# Side-chain substitutions in a minibinder against a putative pre-16S rRNA nuclease

The site on this putative pre-16S rRNA nuclease from Aeriscardovia sp. poses a mixed chemical problem: a binder must cover methionines, aliphatic side chains and a tryptophan while accommodating the charged and polar groups around them. Every structure and binding outcome described here is computed, not measured.

Target sequence: MKCMGVDLGKRRIGLALGESESLMAWPLRTVEAGGDPFFALDEVSEIAIEEGVGLVAVGLPLNMDGSFGPSARAALRWKEAFEKMVPCRVETADERLTTLSAHRELESMGMRANRHMRVVDQLSAVMILQSAMERERGRKSAGSGQ

Starting binder, 87 residues: QLSLPEKFYQKHKFNFSPRTANIGLVSLFAYIDGYAEEDEEDYEEDYEDDEDVQALKAQIIALAQDPSKSPEEVFQEAMQLVQDFMQ

Binder helix 2 runs across the site, setting Ile23 against target Ala102, Leu106 and Met127, and Val26 against target Pro27, Leu123 and Val126. Helix 1 meets target Glu105 and Met109, helix 3 covers target Trp26, and helix 4 reaches target Met24. Each variant is compared with the parent sequence, meaning the best design at that point.

## Leucine in place of Ala21, tyrosine in place of Ala64

With leucine in place of Ala21 and tyrosine in place of Ala64, the binder underperforms in silico. Leu21 still meets target Met24, while position 64 in helix 3 exchanges target Trp26 for that same methionine, which loses its contact with binder Pro71. Crowding around target Met24 is a plausible cause, though the two substitutions are not separated here.

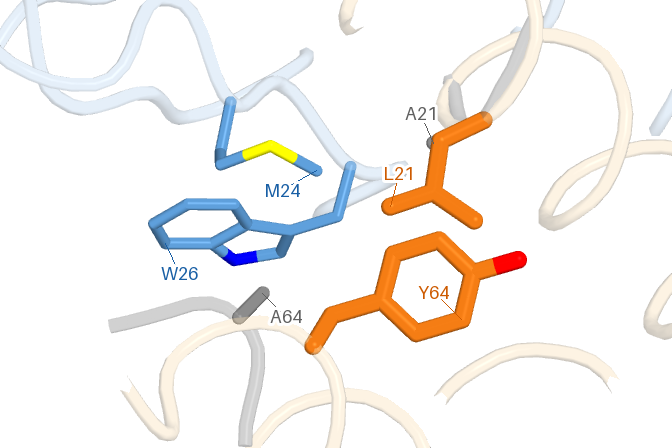
Leucine in place of Ala21 and tyrosine in place of Ala64, with old side chains gray, new ones orange, and target Met24 and Trp26 blue. Here and below, any dashes link polar atoms that lie close in one sampled model; only those that persist from model to model count as bonds in the text.

## Leucine in place of Lys11, alanine in place of Arg19

A variant with leucine in place of Lys11 and alanine in place of Arg19 performs about as well as the parent sequence. Position 11 in helix 1 gives up a salt bridge to target Glu105 and a hydrogen bond to target Ser108, while position 19 in helix 2 loses its hydrogen bond to target Ser101. These bonds may contribute little, or new contacts, such as binder Tyr35 with target Arg118, may compensate.

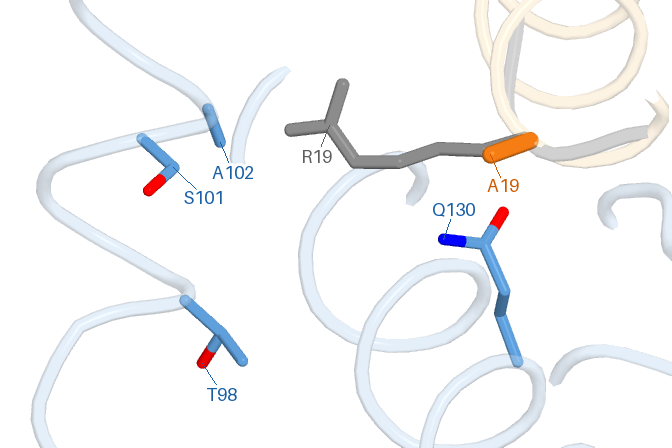
Alanine in place of Arg19, with target Thr98, Ser101, Ala102 and Gln130.

## Serine in place of Glu37

Serine in place of Glu37 leaves predicted binding essentially unchanged. Neither side chain holds a steady contact with the target from this helix 2 position, which probably explains the tolerance.

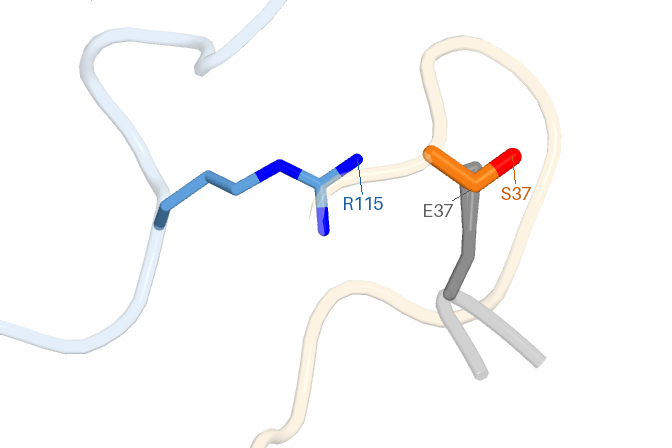
Serine in place of Glu37, with target Arg115 and the old binder superimposed on the new pose.

## Leucine in place of Arg19

Leucine in place of Arg19 is on a par with the parent sequence in silico. The hydrogen bond to target Ser101 disappears, but leucine lies against target Met127 and Gln130. Arginine's charge therefore appears dispensable.

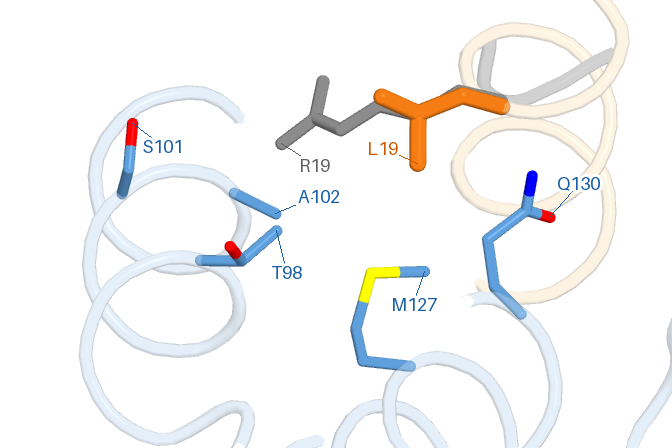
Leucine in place of Arg19, with target Thr98, Ser101, Ala102, Met127 and Gln130.

## Proline in place of Arg19

Proline in place of Arg19 underperforms in silico by a wide margin. The binder shifts, and proline only grazes target Glu105. In helix 1, Leu4 leaves target Met109 and Lys11 loses its bonds to target Glu105 and Ser108. Since other replacements are tolerated, the likely cause is the backbone: a rigid proline directly after binder Pro18 may distort the start of helix 2.

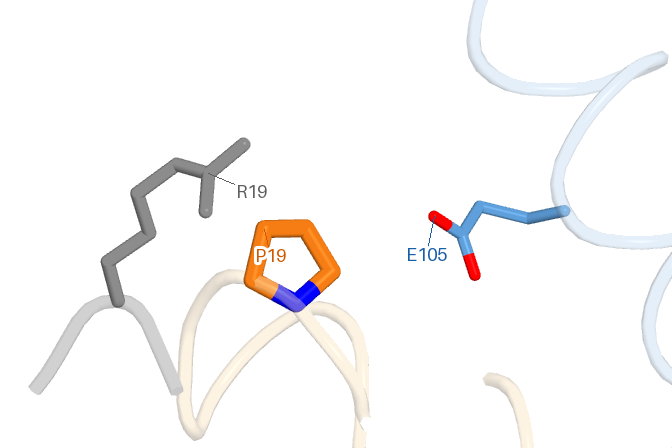
Proline in place of Arg19, with target Glu105 and the old binder superimposed on the new pose.

## Proline in place of Phe29, isoleucine in place of Val74

Combining proline in place of Phe29 with isoleucine in place of Val74 gives a variant that severely underperforms in silico. In the parent sequence, Phe29 rests on target Pro27 and Val74 on target Met24, but the variant cannot be placed reliably on the target. Proline lacks the amide hydrogen needed within a helix, so disruption of helix 2 is a reasonable inference, although the helix 4 substitution may contribute.

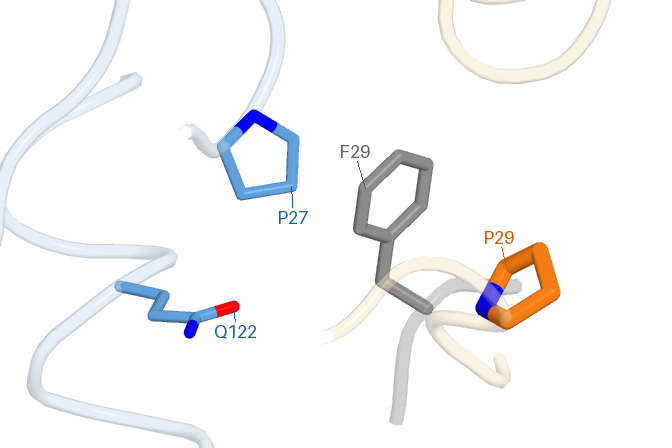
Proline in place of Phe29, with target Pro27 and Gln122.

## Tyrosine in place of Ala21

The variant carrying tyrosine in place of Ala21 underperforms in silico. Both residues touch target Met24, and the only loss is the hydrogen bond from binder Lys11 to target Ser108, which neutral variants also lose. The contacts thus leave the result unexplained, though both variants that enlarge position 21 are consistent with limited room there.

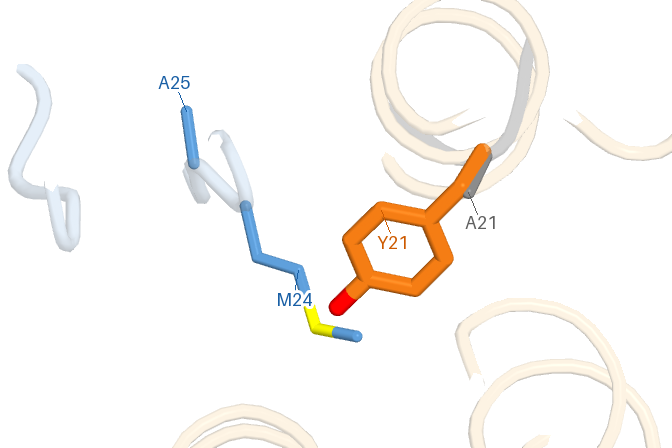
Tyrosine in place of Ala21, with target Met24 and Ala25.

## Serine in place of Arg19

Serine in place of Arg19 makes no appreciable difference in silico. The short side chain loses the hydrogen bond to target Ser101 and scarcely reaches target Gln130, suggesting that this position needs neither length nor charge.

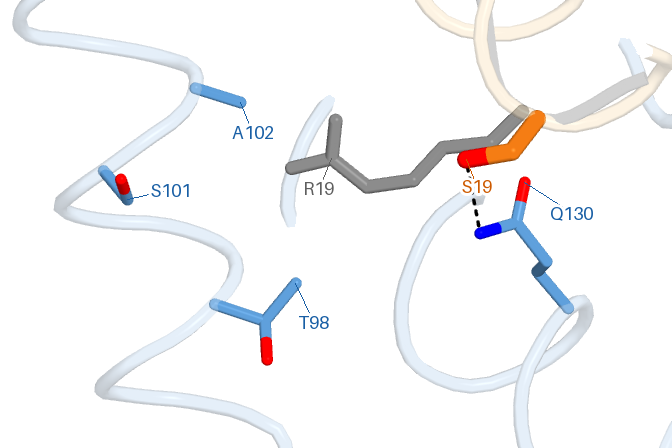
Serine in place of Arg19, with target Thr98, Ser101, Ala102 and Gln130.

## Methionine in place of Leu25, valine in place of Ile61

Together, methionine in place of Leu25 and valine in place of Ile61 roughly match the parent sequence. Methionine settles against target Met24, which leucine only brushes, and valine preserves the helix 3 contact with target Trp26. Both positions remain hydrophobic, which may be why little changes.

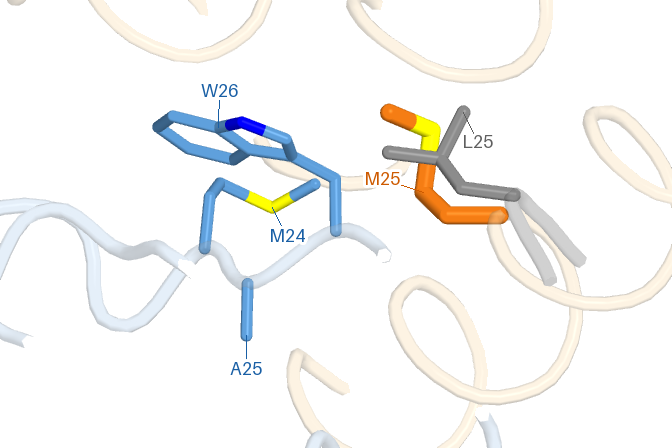
Methionine in place of Leu25, with target Met24, Ala25 and Trp26.

## Glutamate in place of Gly34

Glutamate in place of Gly34 outperforms the parent sequence in silico and is carried forward. Glycine has no steady target contact, whereas glutamate lightly touches target Arg112 and His116. Binder Asp33 and Asp49 gain salt bridges to target Arg118, although binder Lys57 also approaches that arginine and Lys11 loses its bridge to target Glu105. Added negative charge may suit this basic patch, and replacing a flexible glycine may also steady helix 2.

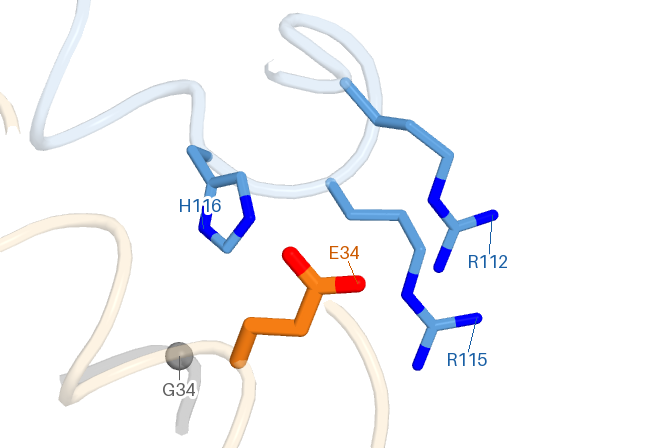
Glutamate in place of Gly34, with target Arg112, Arg115 and His116.

## Leucine in place of Lys57

Against the new parent sequence, leucine in place of Lys57 underperforms in silico. The substitution removes a helix 3 positive charge near target Arg118, but leucine finds no steady contact, and binder Asp49 loses its salt bridge to that arginine. Lysine may help position nearby acidic groups, so an apparent repulsion is not necessarily worth removing.

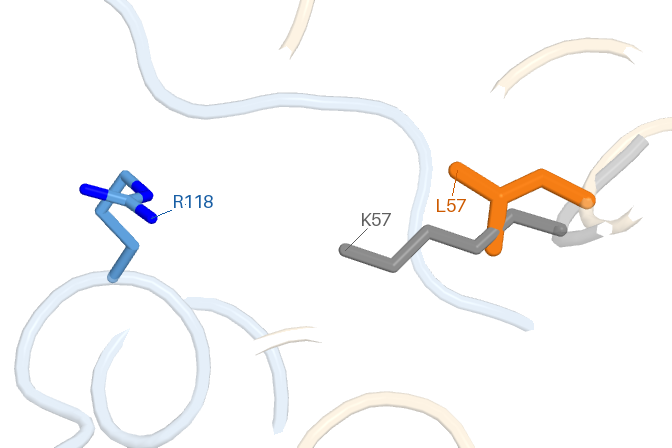
Leucine in place of Lys57, with target Arg118.

## Serine in place of Asn22, alanine in place of Pro67

With serine in place of Asn22 and alanine in place of Pro67, the binder outperforms the parent sequence in silico, and both substitutions are retained. In helix 2, Asn22 hydrogen bonds to the backbone of target Leu23 and Ala25, while serine keeps only the bond to Ala25. In a binder loop, Ala67 meets target Glu21 and Ser22, where proline has no steady contact.

Binder Pro71 and Val74 also leave target Met24. A smaller residue at position 22 and a freer loop may let the binder settle differently against the target strand, but neither substitution can be credited alone.

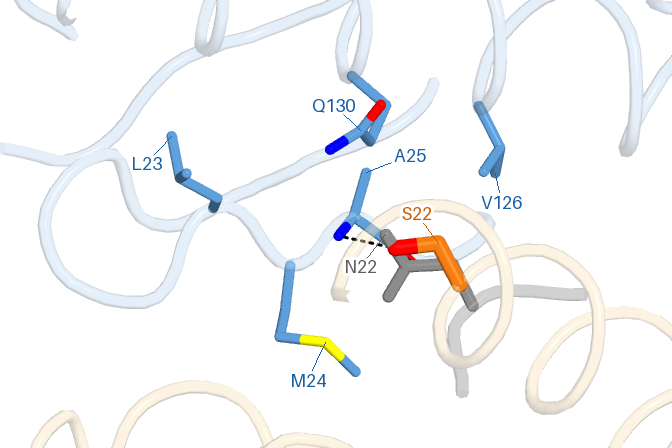
Serine in place of Asn22, with target Leu23, Met24, Ala25, Val126 and Gln130.

## Aspartate in place of Ala64

Aspartate in place of Ala64 underperforms this updated parent sequence in silico. Like alanine, it touches target Met24 and Trp26 and hydrogen bonds to target Ser22, but neighboring binder Gln65 loses its contact with the tryptophan. Confining a carboxylate between nonpolar side chains probably costs hydration, and the extra bulk may matter too, as suspected for tyrosine.

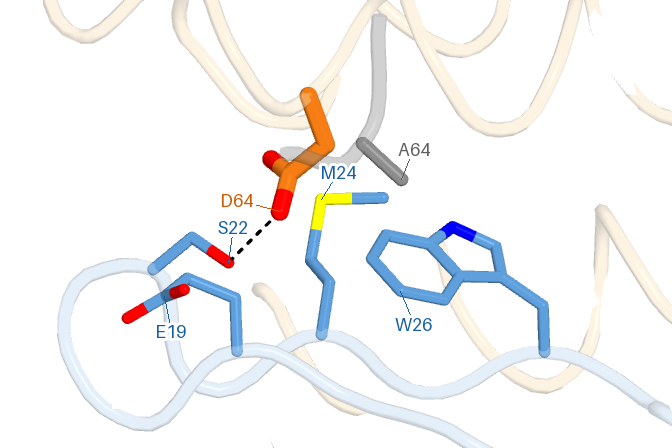
Aspartate in place of Ala64, with target Glu19, Ser22, Met24 and Trp26.

## Valine in place of Ala30, alanine in place of Gln65

Predicted binding holds about level with valine in place of Ala30 and alanine in place of Gln65. Valine keeps the helix 2 contact with target Val119 and adds target Met111 and His116, while Ala65 largely withdraws from target Trp26. The gain and loss may cancel, or both may be minor.

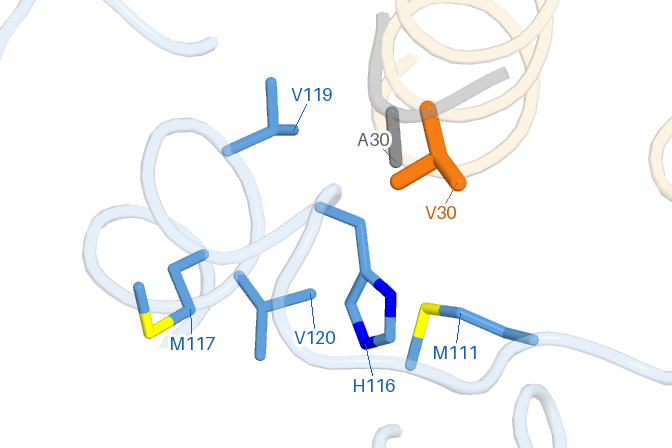
Valine in place of Ala30, with target Met111, His116, Met117, Val119 and Val120.

## Phenylalanine in place of Leu25

Phenylalanine in place of Leu25 performs comparably to the parent sequence. The ring reaches target Trp26 as well as Met24, but binder Val26 shifts off target Pro27 and binder Ser27 leaves target Leu106. The added bulk seems to redistribute packing without improving it.

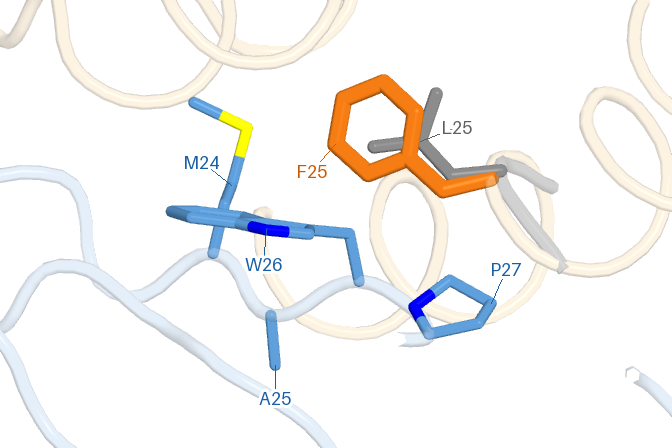
Phenylalanine in place of Leu25, with target Met24, Ala25, Trp26 and Pro27.

## Lysine in place of Arg19

Lysine in place of Arg19 is effectively neutral in silico. In the current parent sequence, arginine forms a salt bridge to target Glu95 and lies along target Met127 and Gln130. Lysine keeps the packing without the bridge, implying that the bridge adds little.

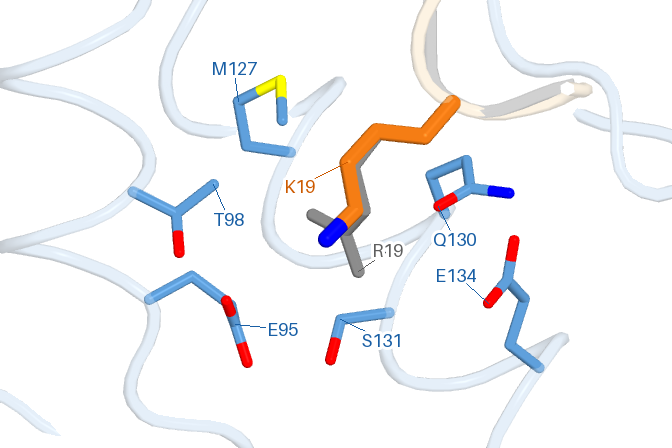
Lysine in place of Arg19, with target Glu95, Thr98, Met127, Gln130, Ser131 and Glu134.

## Lysine in place of Arg19, glutamate in place of Tyr31

Pairing lysine in place of Arg19 with glutamate in place of Tyr31 gives much the same result as the parent sequence. Lysine again lacks the bridge to target Glu95, though it now touches target Thr98, and neither residue at helix 2 position 31 steadily engages the target. A new salt bridge from binder Glu34 to target Arg115 brings no evident net benefit.

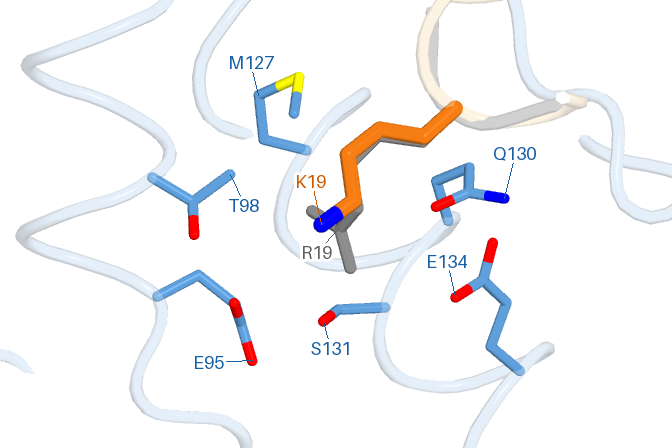
Lysine in place of Arg19 in the paired variant, with target Glu95, Thr98, Met127, Gln130, Ser131 and Glu134.

## The resulting design and what the target favors

The best design carries glutamate in place of Gly34, serine in place of Asn22 and alanine in place of Pro67. It outperforms the starting binder in silico, and its interface is predicted with confidence.

Final sequence: QLSLPEKFYQKHKFNFSPRTASIGLVSLFAYIDEYAEEDEEDYEEDYEDDEDVQALKAQIIALAQDASKSPEEVFQEAMQLVQDFMQ

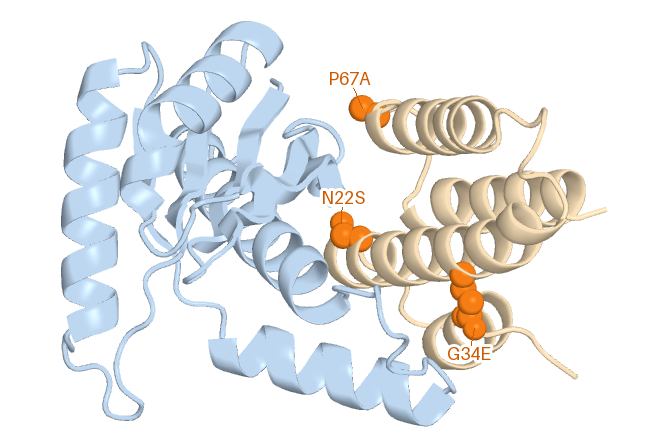
The final complex, with the target pale blue, the binder pale orange and side chains that differ from the start as orange spheres.

The modelled interface centers on a nonpolar face of helix 2, where binder Ile23, Val26, Phe29 and Ala30 cover target Pro27, Ala102, Leu106, Val119, Leu123, Val126 and Met127. On the flanks, binder Leu4 and Phe8 cover target Met109, His12 hydrogen bonds to target Glu105, and Ile61 and Gln65 meet target Trp26. Several of these positions are never varied, so their importance is inferred from contacts.

The predictions favor small, uncharged residues at binder positions 21 and 64 beside target Met24, glutamate at 34 near the basic patch, and lysine over leucine at 57. They also favor serine at 22, bonded to the target backbone, in combination with alanine at 67. Position 25 accepts several hydrophobic side chains, and position 19 accepts varied size and charge. The predictions disfavor bulk at 21, charge and possibly bulk at 64, and proline at 19 and probably at 29, where helix 2 appears to need an undistorted backbone.